# Nanobody variants against an HNH endonuclease signature motif protein

The target was an HNH endonuclease signature motif containing protein from Actinomycetes.

Target: MRPKSYFTKRSSVDPDGCWIWGRCLDRSGYGRMTVHGIGKLAHRCAYESFVGPIPDGMTVDHTCFKPACINPDHLRILSLSSNAAAQRSALTTHCIHGHEFTPENTYIKPGFRNGKRQCRICQRAAVARYKERNSA

Starting nanobody, numbered sequentially: DVQLQASGGGSVQAGGSLRLSCVASQNLPIGTTRGWYRQVPGSQRERVALIAYDMTSYAGSVEGRFTISRDNAKNSIYLQMNNLKPEDSAVYYCRASRYGDYWGQGTQVTVSS

Computed backbone of the complex, before any changes:
């Protein structure tokens, strides 16, 4: 178990009170770290350091909808089945980066039956990054 | 239910200092993010400083002049405001973010030139 300072030295606080992991993120946006050469989820390790042990068969879920957040006040213990349902619910209301799918923030490609929603805030950020690279 | 009480506001001349305090009605977990915001009439509240455990964050306009600190034994946070400018005049509110938002009642800071 890492000391509390290990996590705070590797994070930054944002205006929503989230502690955003400043090291490696996986493809889903979850913070990653290693303990004795074994890959672990940063938010789970932070929960163990700040709150206590995670019971067997339980997962740690984000109430802030930001997978990179490790703030123990934004983490809750869920069973595996409850966590799967909460993740589906979060994906129906928020994108992977925590932006709400309002009508103004939702784009759905014409003709796609699956209704895969795209977050307009994330699309604008991606377009801005592309333009910046190609203007240099 | 958490109540926050802010104090320490007042009137000072430009270049002066003030220290704001915010006391919570009960112990808050060490992971609770607390902070100071300020508001001028007719504007939205703006973030001034945040503290979470040993992490701090400041608005650019106050960095280097203001210092946020925490005393868990007194359930309190503080804002040390040095080298005050007239544009720092506002109502200052403290905030605690834990399973919801809790706000203090505000304390007026007035900086005269």
């Amino acid at each position: 178990m890492r000391p509390k300072s290990y996590f705070t030295k590797r994070s930054s606080v944002d205006p929503d009170g989230c502690w955003i992991w400043g090291r490696c993120l996986d493809r889903s946006g979850y913070g990653r770290m290693t303990v004795h050469g074994i890959g672990k989820l940063a938010h789970r390790c932070a929960y163990e350091s700040f709150v206590g042990p995670i019971p067997d068969g339980m997962t740690v879920d984000h109430t802030c909808f930001k997978p990179a957040c490790i703030n123990p006040d934004h983490l809750r213990i869920l069973s595996l089945s409850s966590n799967a349902a909460a993740q589906r619910s979060a994906l129906t209301t928020h994108c992977i980066h925590g932006h709400e799918f309002t009508p103004e923030n939702t784009y759905i490609k014409p003709g796609f039956r699956n209704g895969k929603r795209q977050c307009r805030i994330c699309q604008r950020a991606a377009v801005a990054r592309y333009k910046e690279r190609n203007s240099a | 239910d958490v109540q926050l009480q802010a104090s320490g506001g007042g009137s000072v001349q430009a270049g002066g200092s003030l220290r704001l305090s915010c006391v919570a009605s009960q112990n808050l977990p060490i992971g609770t993010t607390r902070g100071w915001y300020r508001q001028v009439p007719g504007s939205q509240r703006e973030r001034v400083a945040l503290i979470a455990y040993d992490m701090t964050s400041y608005a650019g306009s106050v960095e280097g002049r203001f210092t946020i600190s925490r005393d868990n034994a007194k359930n309190s946070i503080y804002l040390q405001m040095n080298n005050l400018k007239p544009e720092d005049s506002a109502v200052y509110y403290c905030r605690a973010s834990r399973y919801g938002d809790y706000w203090g009642q505000g304390t007026q800071v007035t900086v005269s030139s």

Every structure here, and every gain, loss or tie in binding, was computed rather than measured.

## Y53E

Binder Y53, in CDR2, lay against target K4, T8, W19 and F50. Y53E was predicted to preserve the affinity of the starting design, which remained the incumbent. Glutamate kept every contact but K4, suggesting that the aromatic ring was dispensable here.

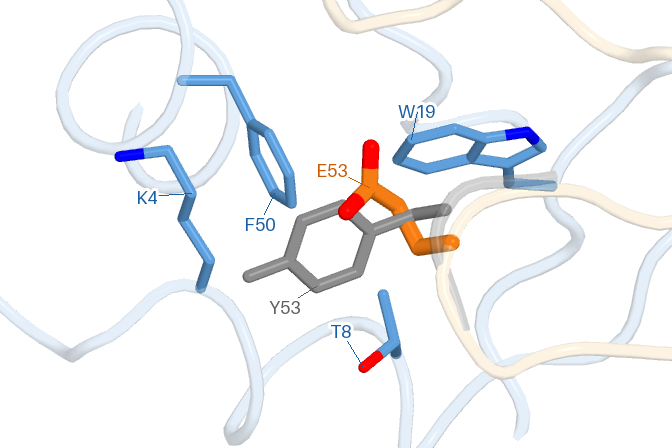
Y53E beside target K4, T8, W19 and F50, with the old side chain gray, the new one orange and target residues blue. Only one of the repeated predictions is pictured each time, with dashes for its possible hydrogen bonds; the text goes by what most predictions agree on, which may be fewer bonds.

## S57H

S57, in CDR2, only grazed target V13. In the model, S57H seemed to leave complex formation unaffected and was not kept. Histidine was just as peripheral, which probably explains the tie.

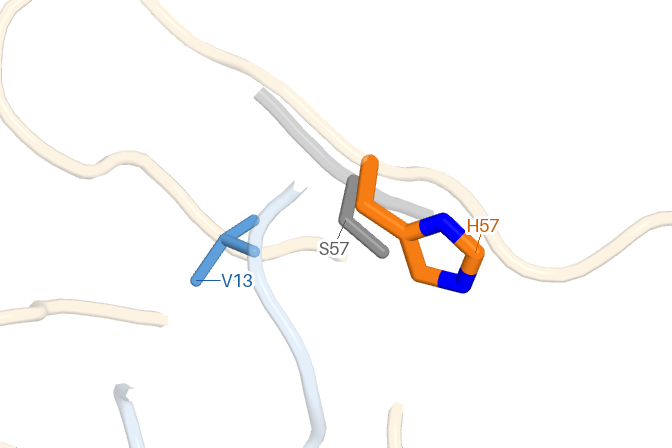
S57H near target V13.

## G31H/S57L/Y99K

G31 in CDR1 brushed target W19, N71 and D73, S57 grazed target V13, and Y99 in CDR3 had no stable partner. The variant was predicted to bind about as well as the incumbent, which stayed.

H31 met target W19, F50 and P72 and hydrogen-bonded to D73, L57 reached target V13 and D14, and K99 stayed free. Binder I30 gained target K4, but binder R95 lost its hydrogen bond to the target P15 backbone. Gains and losses may have cancelled.

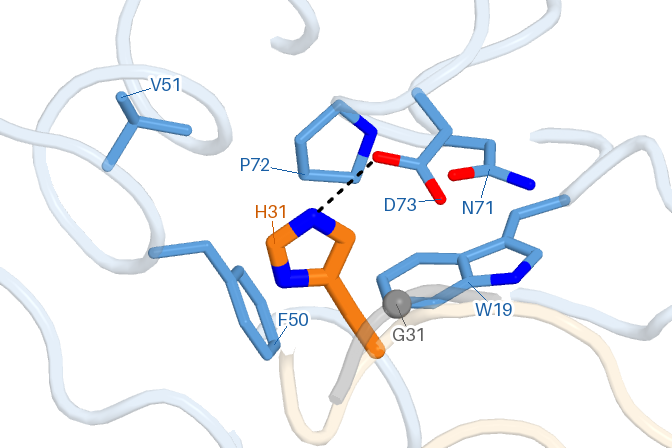
G31H among target W19, F50, P72 and D73.

## G31A/T32V/M55I

G31 and its neighbor T32 both skimmed target D73, while M55 in CDR2 covered target T8, S11, S12 and W19. Predicted engagement of the target waned, and the variant was dropped.

The A31 backbone hydrogen-bonded to target N71, V32 remained marginal, and I55 traded target S11 and S12 for V13. No single substitution could be blamed.

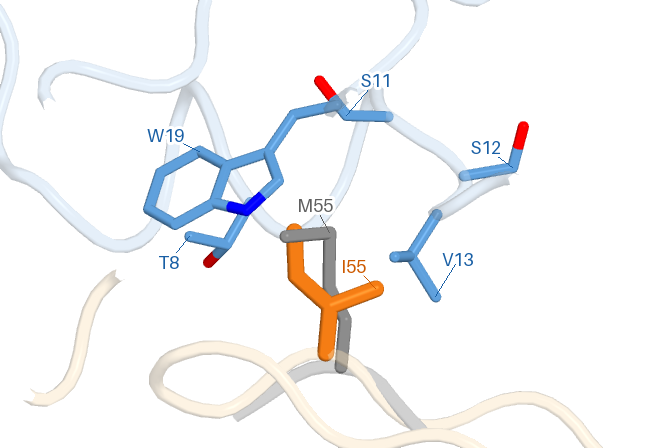
M55I beside target T8, S11, S12, V13 and W19.

## S57D

S57 sat at the interface edge, just reaching target V13. Under S57D, predicted affinity moved upward, and this variant became the incumbent. Aspartate made the same faint contact, so the contacts did not explain the gain.

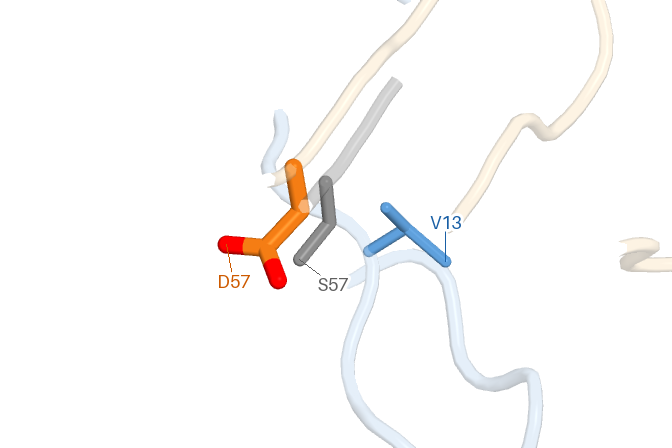
S57D near target V13.

## A52I/Y53L/R95I

A52 in CDR2 nestled against target V13 and W19, Y53 also lay on W19, and R95 in CDR3 hydrogen-bonded to the target P15 backbone. The variant was predicted to associate far less readily than the incumbent and was discarded.

It could not be placed reliably. Isoleucine might have crowded position 52, and at 95 it offered no side-chain hydrogen bond donor.

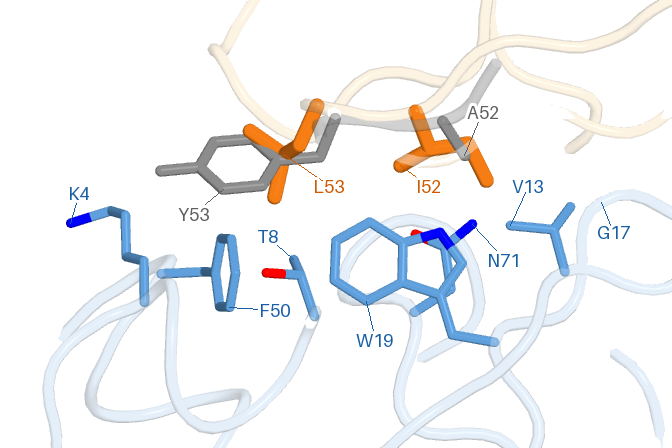
A52I and Y53L near target T8, V13, W19 and F50.

## G31L/T33L/M55I

In the incumbent, the G31 backbone hydrogen-bonded to target N71. T33 in CDR1 touched target V13 and G17, bonding to the G17 backbone, and M55 covered target T8, S11, S12 and W19. The combination was predicted to enhance affinity and became the incumbent, retaining D57.

L31 settled against target W19, P72 and D73, while L33 kept G17 without the hydrogen bond. I55 held all of methionine's partners and added target V13, and binder L50 gained target P15. Broader nonpolar burial plausibly outweighed the lost hydrogen bonds. M55I had also appeared in a weaker variant, and none of the three could be credited alone.

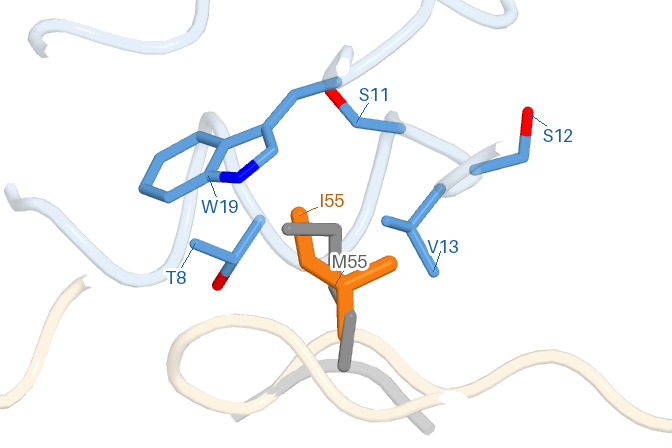
M55I against target T8, S11, S12, V13 and W19.

## L31V/L50Y/T56N

L31 rested on target W19, P72 and D73. In CDR2, L50 lay against target D14 and P15, and T56 grazed V13. In the model, these substitutions strongly disfavored complex formation and were not kept.

The binder shifted, leaving V31 and N56 without steady partners, while Y50 met target V13 and hydrogen-bonded to W19. Binder R34 formed a salt bridge with target D73, and binder R47 bonded to the target D14 backbone. Binder L33, A52 and Y53 lost target G17, V13 and T8, respectively. The new polar contacts apparently could not replace the original packing.

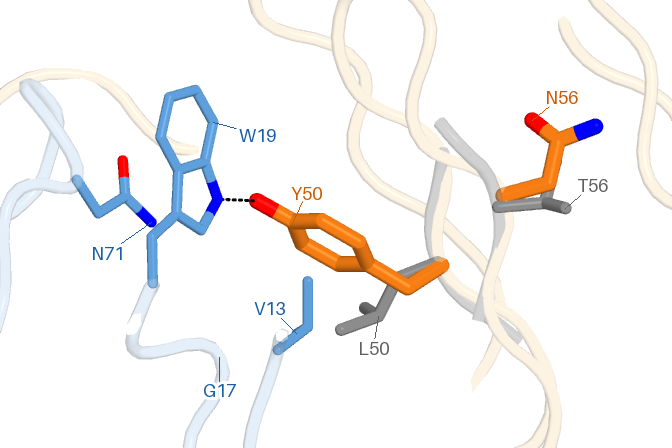
L50Y and T56N near target V13, G17, W19 and N71.

## L31K/D54Q/D57Q

L31 adjoined target W19 and P72, D54 in CDR2 hydrogen-bonded to target T8, and D57 skimmed target V13. The variant was a far weaker predicted binder, so the incumbent stood.

No dependable complex emerged. Placing a charge on a nonpolar patch, disturbing the T8 bond or giving up D57 could each have contributed.

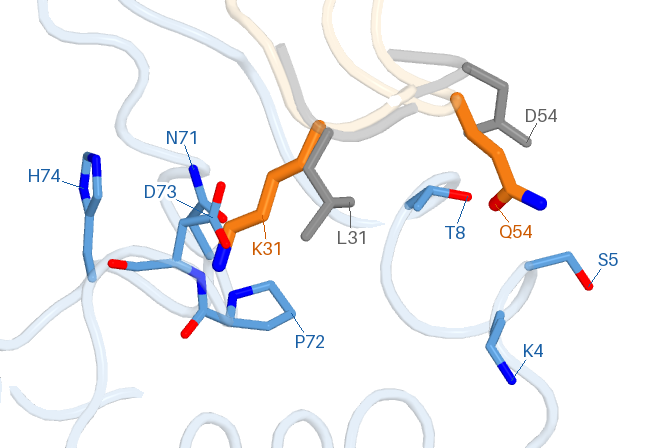
L31K and D54Q near target T8, P72 and D73.

## R95V

R95 donated a hydrogen bond to the target P15 backbone. With valine there, modelled engagement waned sharply, and arginine was retained.

V95 had no stable target contact, binder L33 picked up target P15, and binder L50 lost target D14. Arginine's reach probably helped secure this loop. The bond alone may not explain the drop, since G31H/S57L/Y99K had lost it without a net cost.

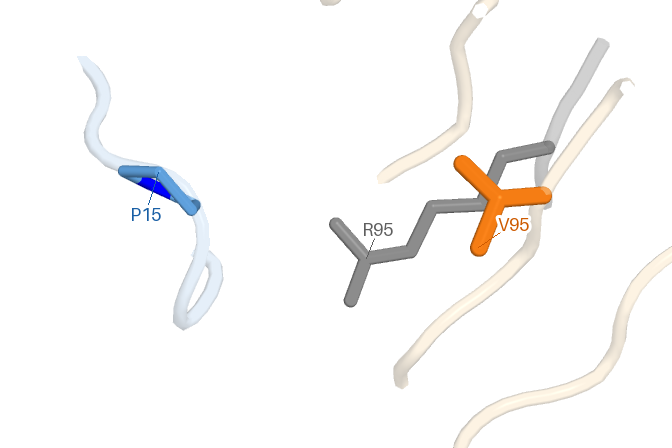
R95V near target P15.

## L50P

L50 leaned on the target loop at D14 and P15. Under L50P, predicted affinity fell steeply, and the substitution was rejected. The binding geometry was uncertain. Proline has less reach and no backbone NH, so it may have both removed packing and distorted the binder's strand.

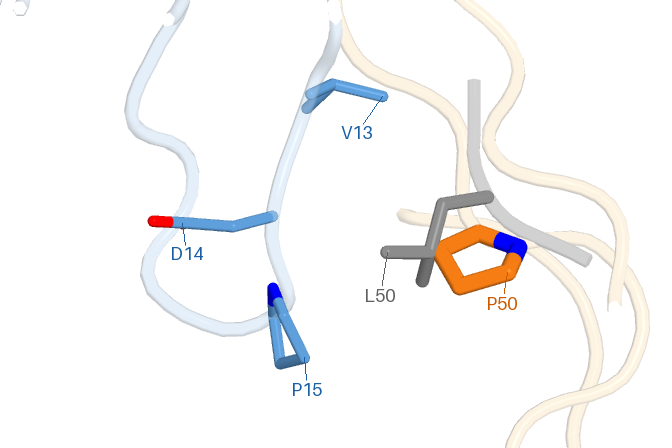
L50P near target V13, D14 and P15.

## A52H

The A52 methyl group sat against target V13 and W19. A52H was predicted to associate much less readily and was set aside. The model found no convincing arrangement, consistent with a space too tight for a histidine ring.

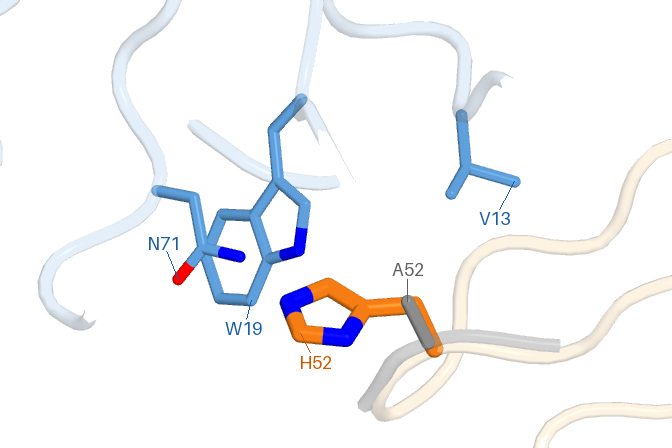
A52H near target V13, W19 and N71.

## I55Y

I55 spanned target T8, S11, S12, V13 and W19. I55Y was predicted to reduce affinity greatly, so isoleucine stayed. No trustworthy placement was found. A site that accepted methionine and isoleucine probably lacked room for a rigid ring.

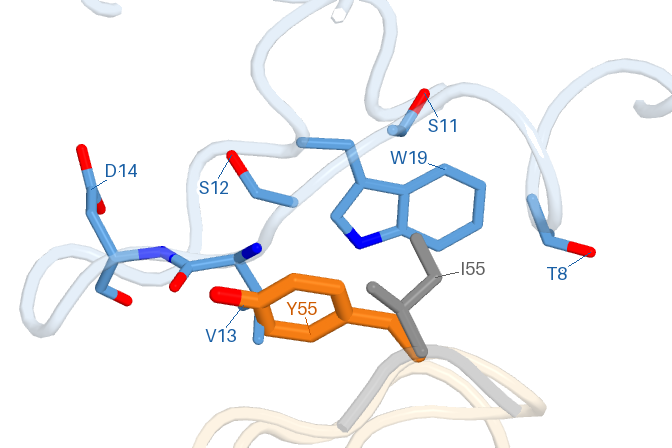
I55Y near target T8, S11, S12, V13 and W19.

## L31Y

L31 contacted target W19, P72 and D73. In the model, L31Y seemed to disfavor complex formation heavily and was not adopted. The variant had no well-defined bound position. Histidine had fitted here in an earlier background, so tyrosine's greater length was a likelier problem than aromaticity itself.

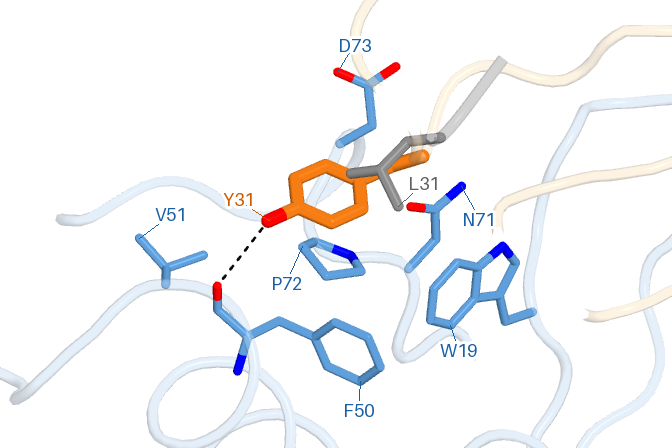
L31Y near target W19, F50, P72 and D73.

## L50W/D57L/R98K

L50 touched target D14 and P15, D57 grazed target V13, and R98 in CDR3 formed a salt bridge with target D73. The variant was a much weaker predicted binder and did not displace the incumbent.

Its docking was unresolved. Lysine conserved the charge and L57 had appeared in a neutral variant, making tryptophan's bulk a suspect, though not an isolated one.

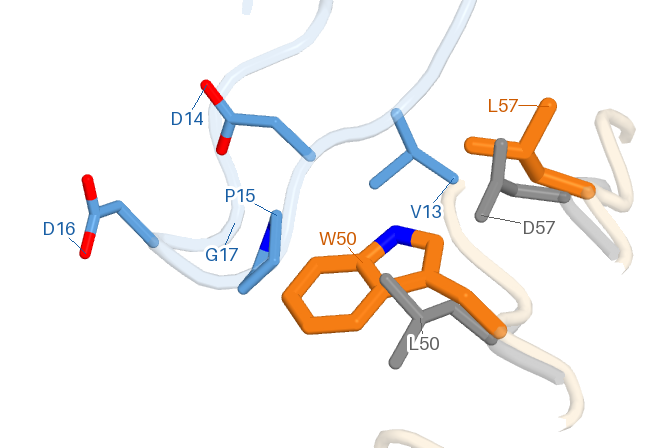
L50W and D57L near target V13, D14 and P15.

## L31R/I55Y/D57E

L31 and I55 both lay on target W19, with D57 at the margin by target V13. Predicted engagement dropped sharply, and the incumbent held. No reliable interface formed. I55Y had done comparable damage alone, so little could be learned about its companions.

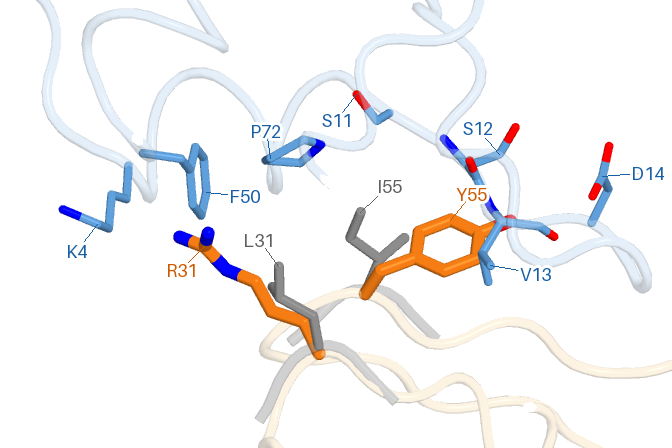
L31R and I55Y near target S11, S12, V13, F50 and P72.

## L31K/Y53R/I55F

L31, Y53 and I55 clustered around target W19, with Y53 also touching target T8 and F50. Under these substitutions, computed affinity moved far downward, and none was kept.

The complex could not be modelled with confidence. Phenylalanine may have crowded position 55 as tyrosine seemed to, and two positive charges probably suited the nonpolar patch poorly.

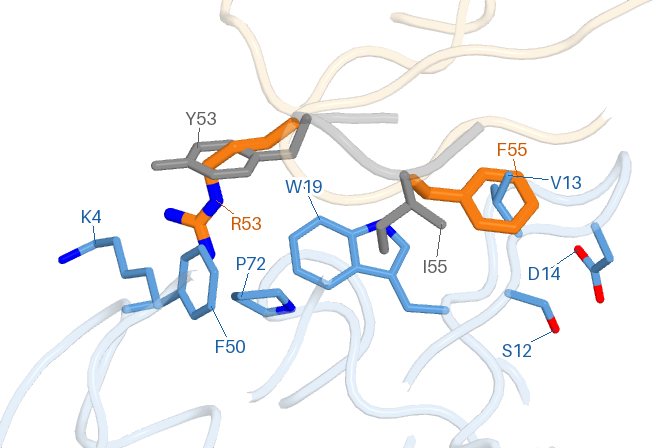
Y53R and I55F near target V13, W19 and F50.

## L33F/L50I/I55K

L33 rested on target G17, L50 on target D14 and P15, and I55 on target W19 and its neighbors. The variant was predicted to associate far less readily and was discarded.

Its position on the target was undetermined. Added bulk at 33, altered branching at 50 or a buried charge at 55 might each have been responsible.

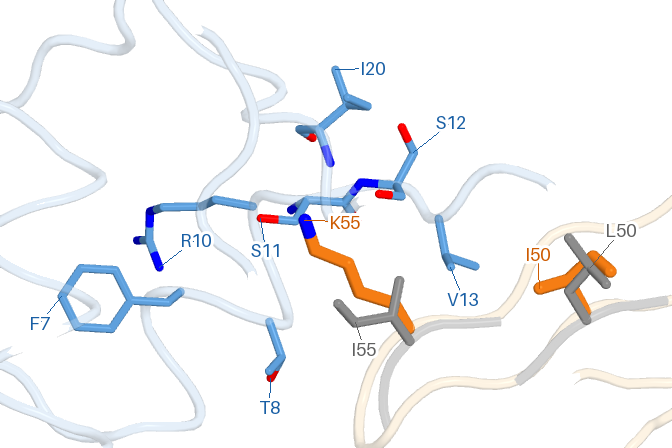
L50I and I55K near target T8, S11, S12 and V13.

## What this target wants from a binder

The best design carried G31L/T33L/M55I/S57D. It had a confidently modelled interface and was predicted to bind far better than the starting nanobody.

Final nanobody: DVQLQASGGGSVQAGGSLRLSCVASQNLPILTLRGWYRQVPGSQRERVALIAYDITDYAGSVEGRFTISRDNAKNSIYLQMNNLKPEDSAVYYCRASRYGDYWGQGTQVTVSS

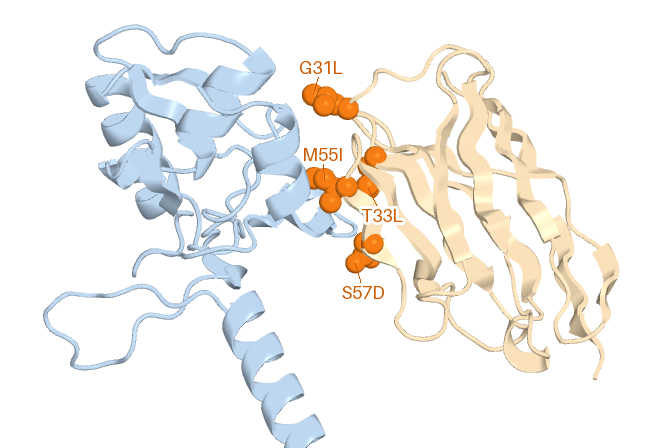
The final complex, with the target pale blue, the binder pale orange and side chains differing from the start as orange spheres.

The predictions favored closely fitted aliphatic side chains around target W19 and V13: leucine at binder position 31, a small alanine at 52 and isoleucine at 55. Binder L33 and L50 extended this packing over target D14, P15 and G17. Binder Y53 covered target T8, W19 and F50, although glutamate was tolerated there in the starting background.

Among polar residues, they favored binder R95 reaching the target P15 backbone, and aspartate at 57 for reasons the contacts did not reveal. The best design also kept the hydrogen bond from binder D54 to target T8 and the salt bridge from binder R98 to target D73, neither tested alone.

The clearest substitutions to avoid were tyrosine at 31 or 55, histidine at 52, proline at 50 and valine at 95. Positive charges at 31 or 55 and aromatic rings at 50 also fared poorly in the predictions, but were tried only in combinations.